# Tuning a minibinder against PqqD

Target, the coenzyme PQQ biosynthesis protein PqqD from Kitasatospora: MGGAWGTADGPWVGRGSPAHPIGWRLRTGVRLTEDGACDPPVLLHPEGVLLLNERSAAVLRLCDGSRGAGAITAALSAEFAEVAAEQVLAFLAGIAEQGLIEGVCLGERGGG

Starting minibinder, 91 residues long: KSKFKLPPQYRMRMSDAKELYKKNEPKFKELLKEIESEEDIGKFMSSFVEADEDDKELRRMARKIFGTDDTETVYNLIILLILLLRARRNQ

Predicted complex (target, then binder):
Amino acid sequence: MGGAWGTADGPWVGRGSPAHPIGWRLRTGVRLTEDGACDPPVLLHPEGVLLLNERSAAVLRLCDGSRGAGAITAALSAEFAEVAAEQVLAFLAGIAEQGLIEGVCLGERGGG
Amino acid sequence: KSKFKLPPQYRMRMSDAKELYKKNEPKFKELLKEIESEEDIGKFMSSFVEADEDDKELRRMARKIFGTDDTETVYNLIILLILLLRARRNQ
């Protein structure tokens, strides 16, 4: 059982191309929580907590398995000014490296 | 429209949160006793993490509430406070 993160078969590494489009989603066991008491949103994982703000939470809300980085950037541009695609890509890559999101093939449907 | 600016990713391991609590336990016990509105303290924490630039009033409030205005230290204390408040709600 190798610890080979970022291999060619990894969920996000080298696989966001037109031949294998991916959508981003939160991994099982990771929850974006926005408690109604107005405290900052956080991304909860059994081993830790990632502190978010309005912008990073907005990115992660869009990670529902249906959107690649381009679609996420486009959706953010409707809400925020000066959305840099490179910044969104870097954020998603960092969250994926931490094991908190995963890429899934777009168009894949689970049996009902 | 607000400018889109992603903050540095700030993450605390759960073991680090426990260590931070032990170091600051009297302060947190007093803070939790003095909280009259979880909504008001939550709004402060949210304002602090949303600030893109130096905000003197938020820094002053951080010094009042946490005894420091150092950004990294305040982010650590905010994470811990969120965890403590949510644990209190679940009792």

The site centred on a target strand carrying Val49, Leu50 and Leu51. A short binder strand paired with its backbone, while the binder's fourth helix covered Val49 and Leu51. To one side, the binder's N-terminal loop lay against the target's helices. To the other, the binder's second and fourth helices met an acidic target loop containing Asp35 and Asp39.

All structures and outcomes here were computed rather than measured, and they may be mistaken. Each design was built from, and compared with, the best so far, called the incumbent.

## Design 1: K5P/Q9V

In the binder's N-terminal loop, Lys5 only brushed the target, while Gln9 lay against target Phe91, Gly94 and Ile95 and hydrogen-bonded to Gln98. The modelled interface improved, and both changes were kept.

Pro5 rested on target Arg55 and binder Arg11 gained contact with target Leu50, although Val9 made little contact and some loop packing disappeared. Proline may have helped by stiffening the loop, but neither change was tested alone.

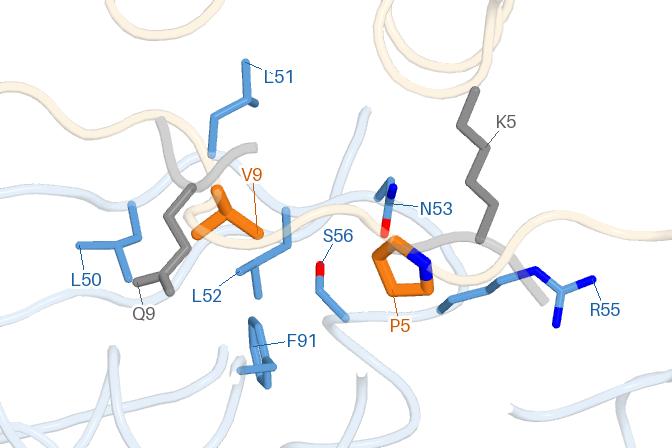
K5P and Q9V near target Leu51, Arg55 and Phe91, with old side chains gray, new ones orange and target residues blue. Here and below, any dashes link polar atoms that lie close in one sampled model; the description keeps to bonds found in a majority of the models.

## Design 2: R13K/R86A

Arg13, on the binder's strand, grazed target Glu47 and Gly48. Arg86, on its fourth helix, hydrogen-bonded to target Thr33 and the Pro40 backbone and formed salt bridges with Asp35 and Asp39.

The pair was predicted to be severely damaging, and no reliable binding pose emerged. Lysine preserves a positive charge whereas alanine removes it, making R86A the likelier cause.

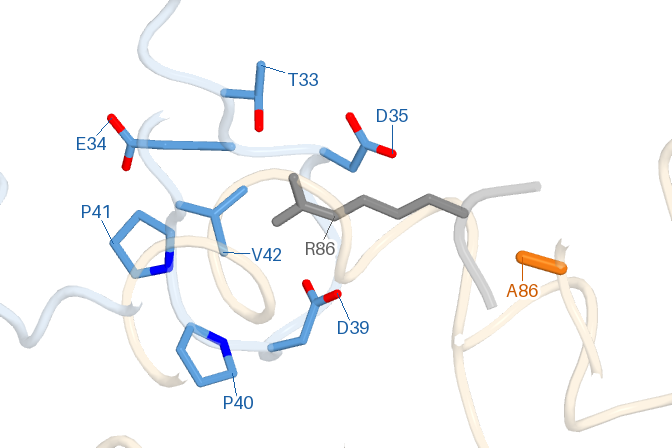
R86A laid onto the incumbent's pose, near target Thr33, Asp35 and Asp39.

## Design 3: F4Y/E39D

The binder's Phe4 nestled among target Arg55, Val59, Leu76, Val83 and Val88, and its second-helix Glu39 touched target Cys38. The modelled interface deteriorated sharply, leaving the binder's placement uncertain. A tyrosine hydroxyl might have suited that largely nonpolar pocket poorly, though the shorter acid could also have contributed.

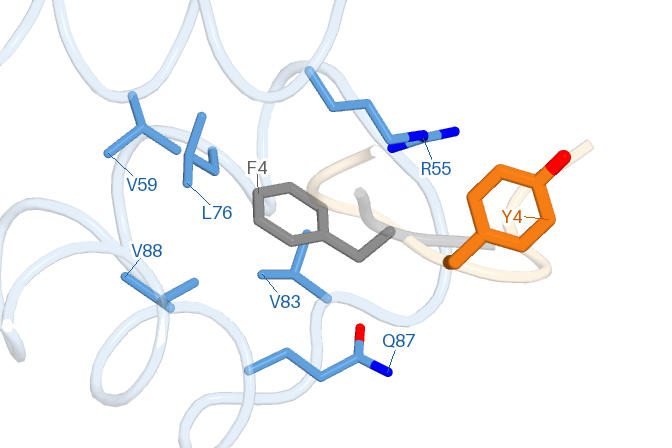
F4Y overlaid on the incumbent's pose, among target Val59, Leu76, Val83 and Val88.

## Design 4: Y10K/M14H/I79K

Binder Tyr10 and Met14 made backbone hydrogen bonds to target Leu51 and Glu47, respectively, while binder Ile79 covered target Val49 and Leu51. Together the changes were predicted to be highly damaging, with no dependable pose. Burying a lysine's charge against that hydrophobic strand was one plausible cost.

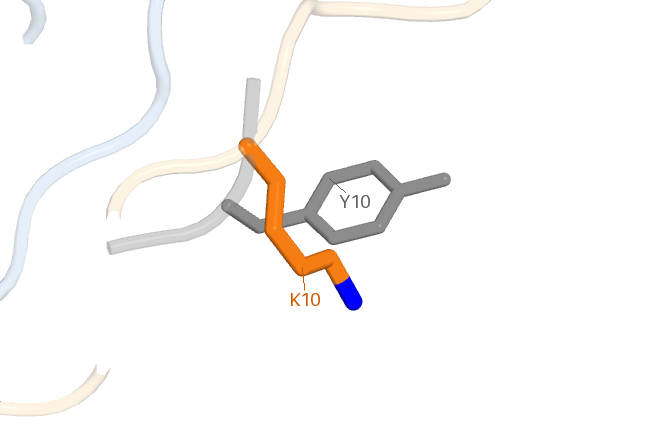
Y10K, with no target residue near enough to be drawn.

## Design 5: M14F/E50K/I78M

Binder Met14 lay along target residues Glu47 to Val49. Glu50, on the binder's second helix, contacted target Asn53 and Glu54, and Ile78, on its fourth, met target Leu51.

A steep deterioration of the modelled interface followed. With no trustworthy pose to inspect, the charge reversal could not be separated from the two altered hydrophobic shapes.

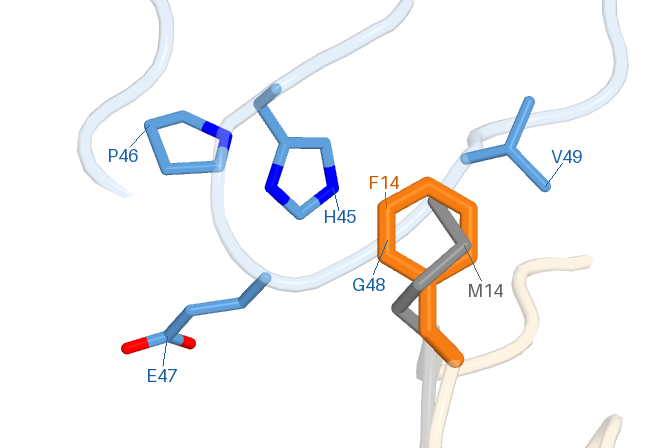
M14F beside target His45, Glu47, Gly48 and Val49.

## Design 6: S2N/L6I/A51S

In the incumbent's loop, Ser2 hydrogen-bonded to target Arg55 and Leu6 skimmed target Gln87. Binder Ala51 had no lasting target contact. The combination was predicted to be advantageous and became the incumbent.

Ile6 now sat against target Gln87, Asn2 just reached target Ala81, and Ser51 stayed off the interface. Isoleucine's branching near the backbone may have seated the loop better, although the gain belonged to the three changes jointly.

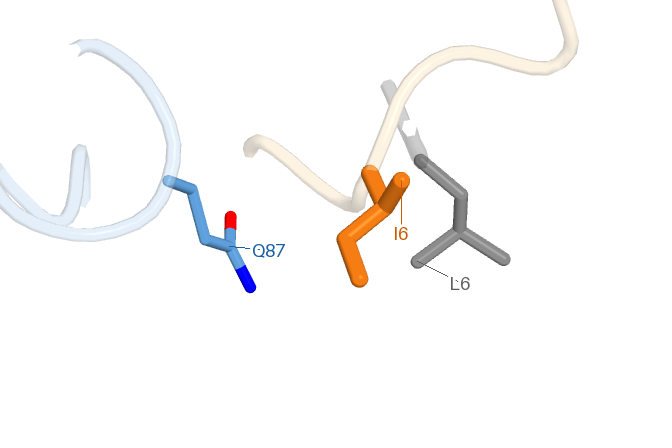
L6I next to target Gln87.

## Design 7: K1P/R86Y/R89Q

Binder Lys1 had no consistent partner on the target. On the binder's fourth helix, Arg86 and Arg89 formed salt bridges with target Asp39 and Asp35, respectively. The modelled interface deteriorated badly, and no convincing complex formed. Removing two positive charges facing an acidic loop was a likely reason.

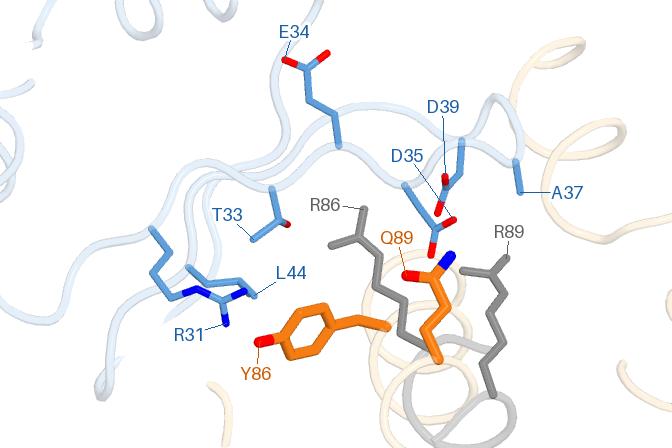
R86Y and R89Q placed on the incumbent's pose, near target Thr33, Asp35 and Asp39.

## Design 8: F4Y/K43Y

Binder Phe4 occupied the pocket lined by target Val59, Leu76, Phe80 and Val83, while binder Lys43 scarcely reached target Cys38. These changes were predicted to be very damaging.

Tyr4 lay outside the pocket, only grazing target Gln87, and Tyr43 found no stable partner. Binder Ile6 lost its packing against target Gln87, and binder Glu50 its salt bridge to target Arg55. As in design 3, the pocket may have disfavored the hydroxyl.

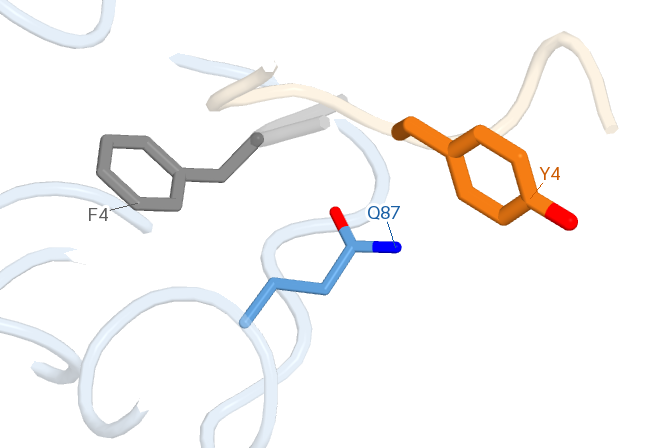
F4Y near target Gln87, with the old binder laid onto the new pose.

## Design 9: R13S/E50K

Binder Arg13 made only glancing contacts, whereas binder Glu50 hydrogen-bonded to the backbone of target Glu54 and paired with Arg55. Predicted damage was severe, and the pose was unresolved. Lysine might have complemented target Glu54's charge, but it would also have faced Arg55, and its side chain cannot accept a backbone hydrogen bond.

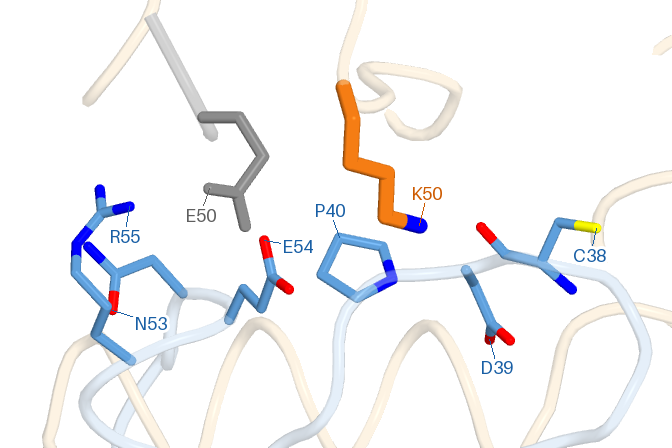
E50K superimposed on the incumbent's pose, beside target Asn53, Glu54 and Arg55.

## Design 10: F4G/Y10Q/S46N

On the binder, Phe4 filled its pocket, Tyr10 paired with target Leu51, and second-helix Ser46 hydrogen-bonded to the backbone of target Cys38. The modelled interface deteriorated greatly, with no credible pose. Two aromatic rings had gone at once, and the contacts could not show which change mattered.

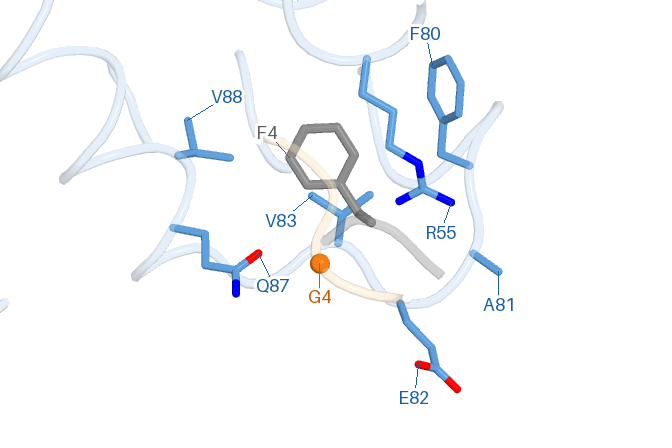
F4G near target Arg55, Phe80, Val83 and Val88.

## Design 11: V9E/E38A/R86Y

Binder Val9 by now leaned on target Leu50 and Phe91. The binder's Glu38 brushed target Ala37, and its Arg86 engaged target Thr33 and Asp39.

The set was predicted to be strongly damaging, and the binder could not be placed reliably. Adding a charge beside hydrophobic residues and removing one beside the acidic loop could both have hurt.

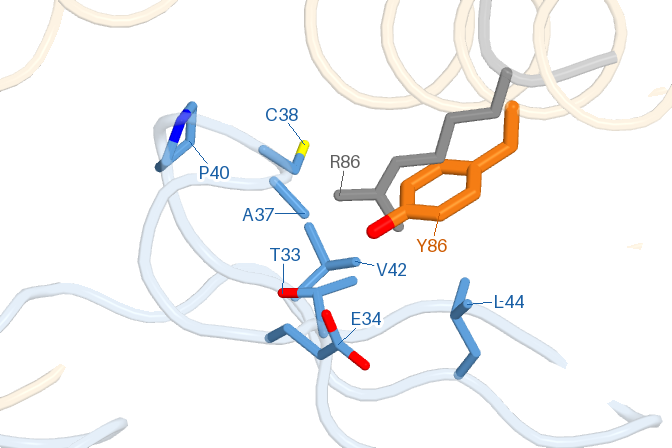
R86Y near target Thr33, Cys38, Pro40 and Val42.

## Design 12: R11E/M14F/M45P

Arg11, on the binder's strand, touched target Leu50 and hydrogen-bonded to Gln98. Binder Met14 lay along target Glu47 to Val49, and binder Met45 against target Asp39 and Pro40. The modelled interface deteriorated.

Glu11 found a hydrogen bond to target His45 and Phe14 kept its backbone bond, but Pro45 hardly reached target Pro40, and binder Phe4 lost some pocket contacts. Proline may have distorted the binder's second helix.

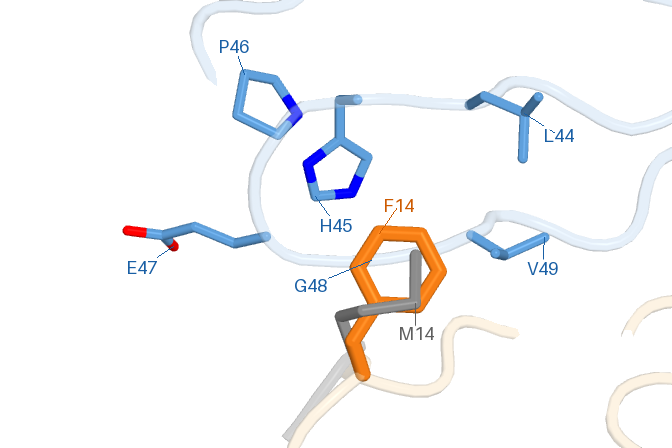
M14F alongside target Pro46, Glu47 and Gly48.

## Design 13: K43W/R86W

Binder Lys43 sat at the fringe near target Cys38, while binder Arg86 bonded with target Thr33 and Asp39. Two tryptophans were predicted to be heavily damaging, yielding no well-defined pose. Bulky, neutral rings probably matched the acidic loop less well than flexible, positive side chains.

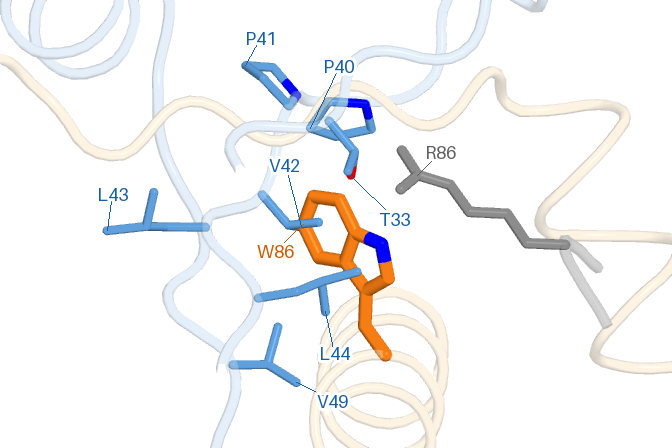
R86W set onto the incumbent's pose, near target Thr33, Pro40, Val42 and Leu44.

## Design 14: F4G/R11Q/S46N

Binder Phe4 sat in its hydrophobic pocket, binder Arg11 contacted target Leu50 and Gln98, and binder Ser46 bonded to the backbone of target Cys38. The modelled interface improved, and all three changes were carried forward.

Gly4 left the pocket, but binder Ile6 gained contact with target Val88. Gln11 still touched target Leu50, and Asn46 kept the backbone bond while adding packing against target Pro40. The new packing may have offset the missing ring and the salt bridges lost by binder Glu50 and Arg86.

Design 10 shared F4G/S46N, so the difference lay in keeping Tyr10, introducing Gln11, or both.

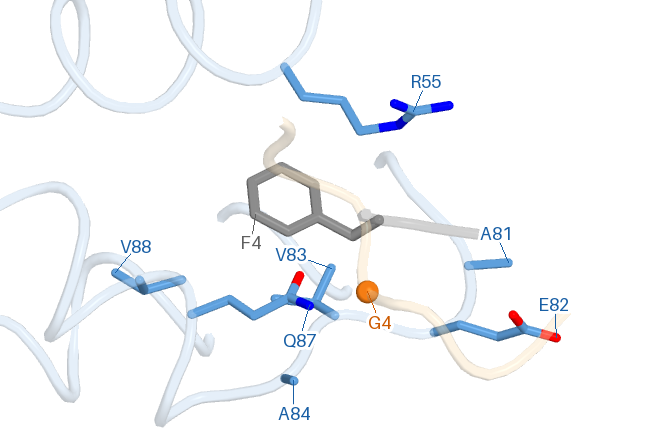
F4G beside target Glu82, Val83, Gln87 and Val88.

## Design 15: I6S/Y75R/I82V

Binder Ile6 was now surrounded by target Ser56, Val59, Gln87, Val88 and Phe91. On the binder's fourth helix, Tyr75 touched target Leu51, and Ile82 met target Asp39, Pro40 and Val42. The changes were predicted to be severely damaging.

Ser6 held no lasting contact, Val82 retained only target Pro40, and Arg75 still reached target Leu51. Lost hydrophobic packing probably outweighed the polar bonds that binder Arg86 recovered.

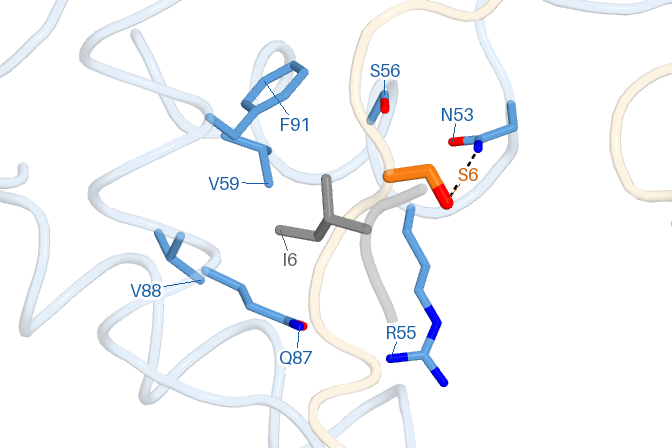
I6S among target Ser56, Val59, Gln87, Val88 and Phe91.

## Design 16: K43R/E50N/A87E

The binder's Lys43 grazed target Cys38, its Glu50 lay against target Asn53 and Glu54, and its Ala87 had no regular target partner. The changes were predicted to be tolerated, with little net effect, so the incumbent stayed.

Arg43 and Glu87 remained peripheral. Asn50 preserved the hydrogen bond to the backbone of target Glu54, suggesting that in this background the bond mattered more than a negative charge.

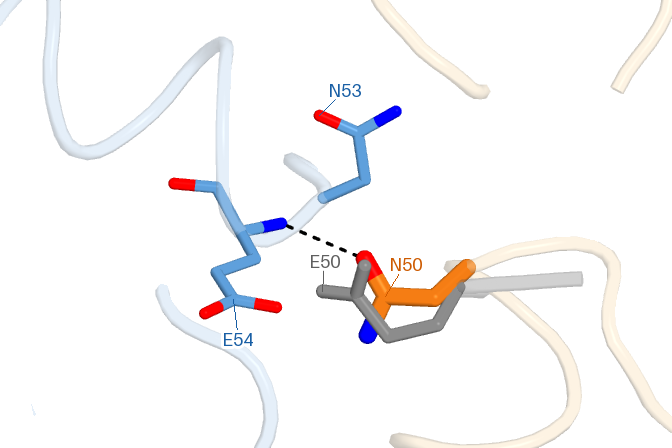
E50N beside target Asn53 and Glu54.

## Design 17: V9I/I79D

Binder Val9 rested on target Leu50, and binder Ile79 on target Val49 and Leu51. The modelled interface deteriorated drastically, with no reliable pose. V9I added only one carbon, so a buried aspartate was the stronger suspect, echoing the lysine in design 4.

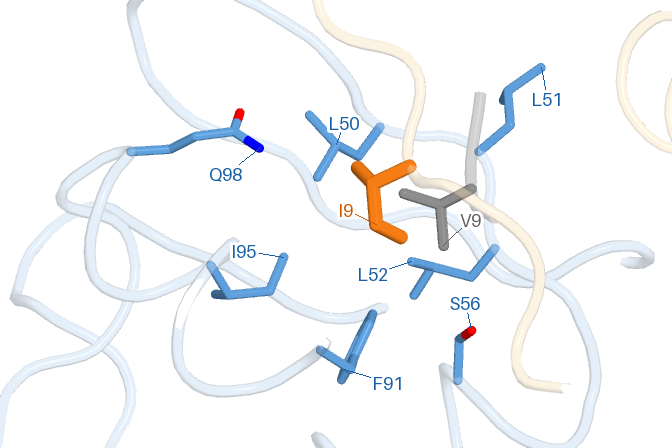
V9I near target Leu50, Phe91 and Ile95.

## The resulting binder

Design 14 was the best overall, carrying S2N/F4G/K5P/L6I/Q9V/R11Q/S46N/A51S. Its interface was confidently modelled and greatly improved over the start.

Final sequence: KNKGPIPPVYQMRMSDAKELYKKNEPKFKELLKEIESEEDIGKFMNSFVESDEDDKELRRMARKIFGTDDTETVYNLIILLILLLRARRNQ

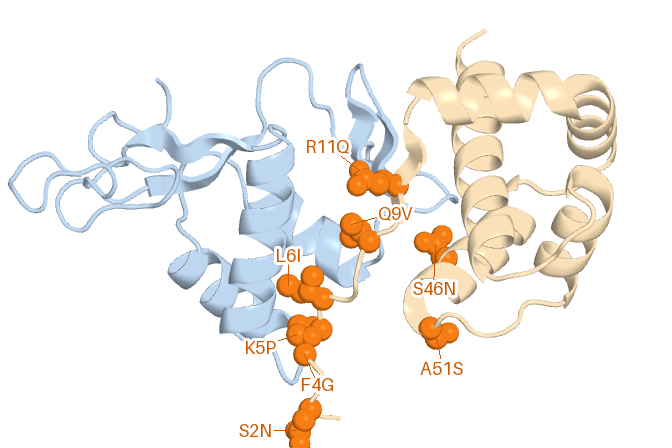
The whole final complex, with the target pale blue, the binder pale orange and side chains that differ from the start as orange spheres.

## What PqqD wants from a binder

The predictions favored backbone pairing with a hydrophobic cover. Binder Tyr10, Met12 and Met14 bonded to the backbone of target Leu51, Val49 and Glu47, while binder Tyr75, Ile78, Ile79, Ile82 and Leu83 covered target Leu51, Val49, Val42 and Pro40.

Against the target's helices, they favored a branched hydrophobic residue at binder position 6 and a hydrogen-bond acceptor, glutamate or asparagine, at 50. Binder Phe4 was dispensable in at least one combination. By the acidic loop, the best design used binder Met45, Asn46, Arg86 and Arg89. Every design replacing Arg86 fared much worse, yet its salt bridges came and went, so general charge complementarity may have mattered more than any one bond.

The predictions argued against charges at binder positions 9 and 79, serine at 6, lysine at 50, tyrosine at 4, proline at 45, and replacing Tyr10 or Met14. Because every change came with others, these remain inferences. The broadest pattern was to keep the central strand paired and covered with nonpolar side chains, with positive charge facing the acidic loop.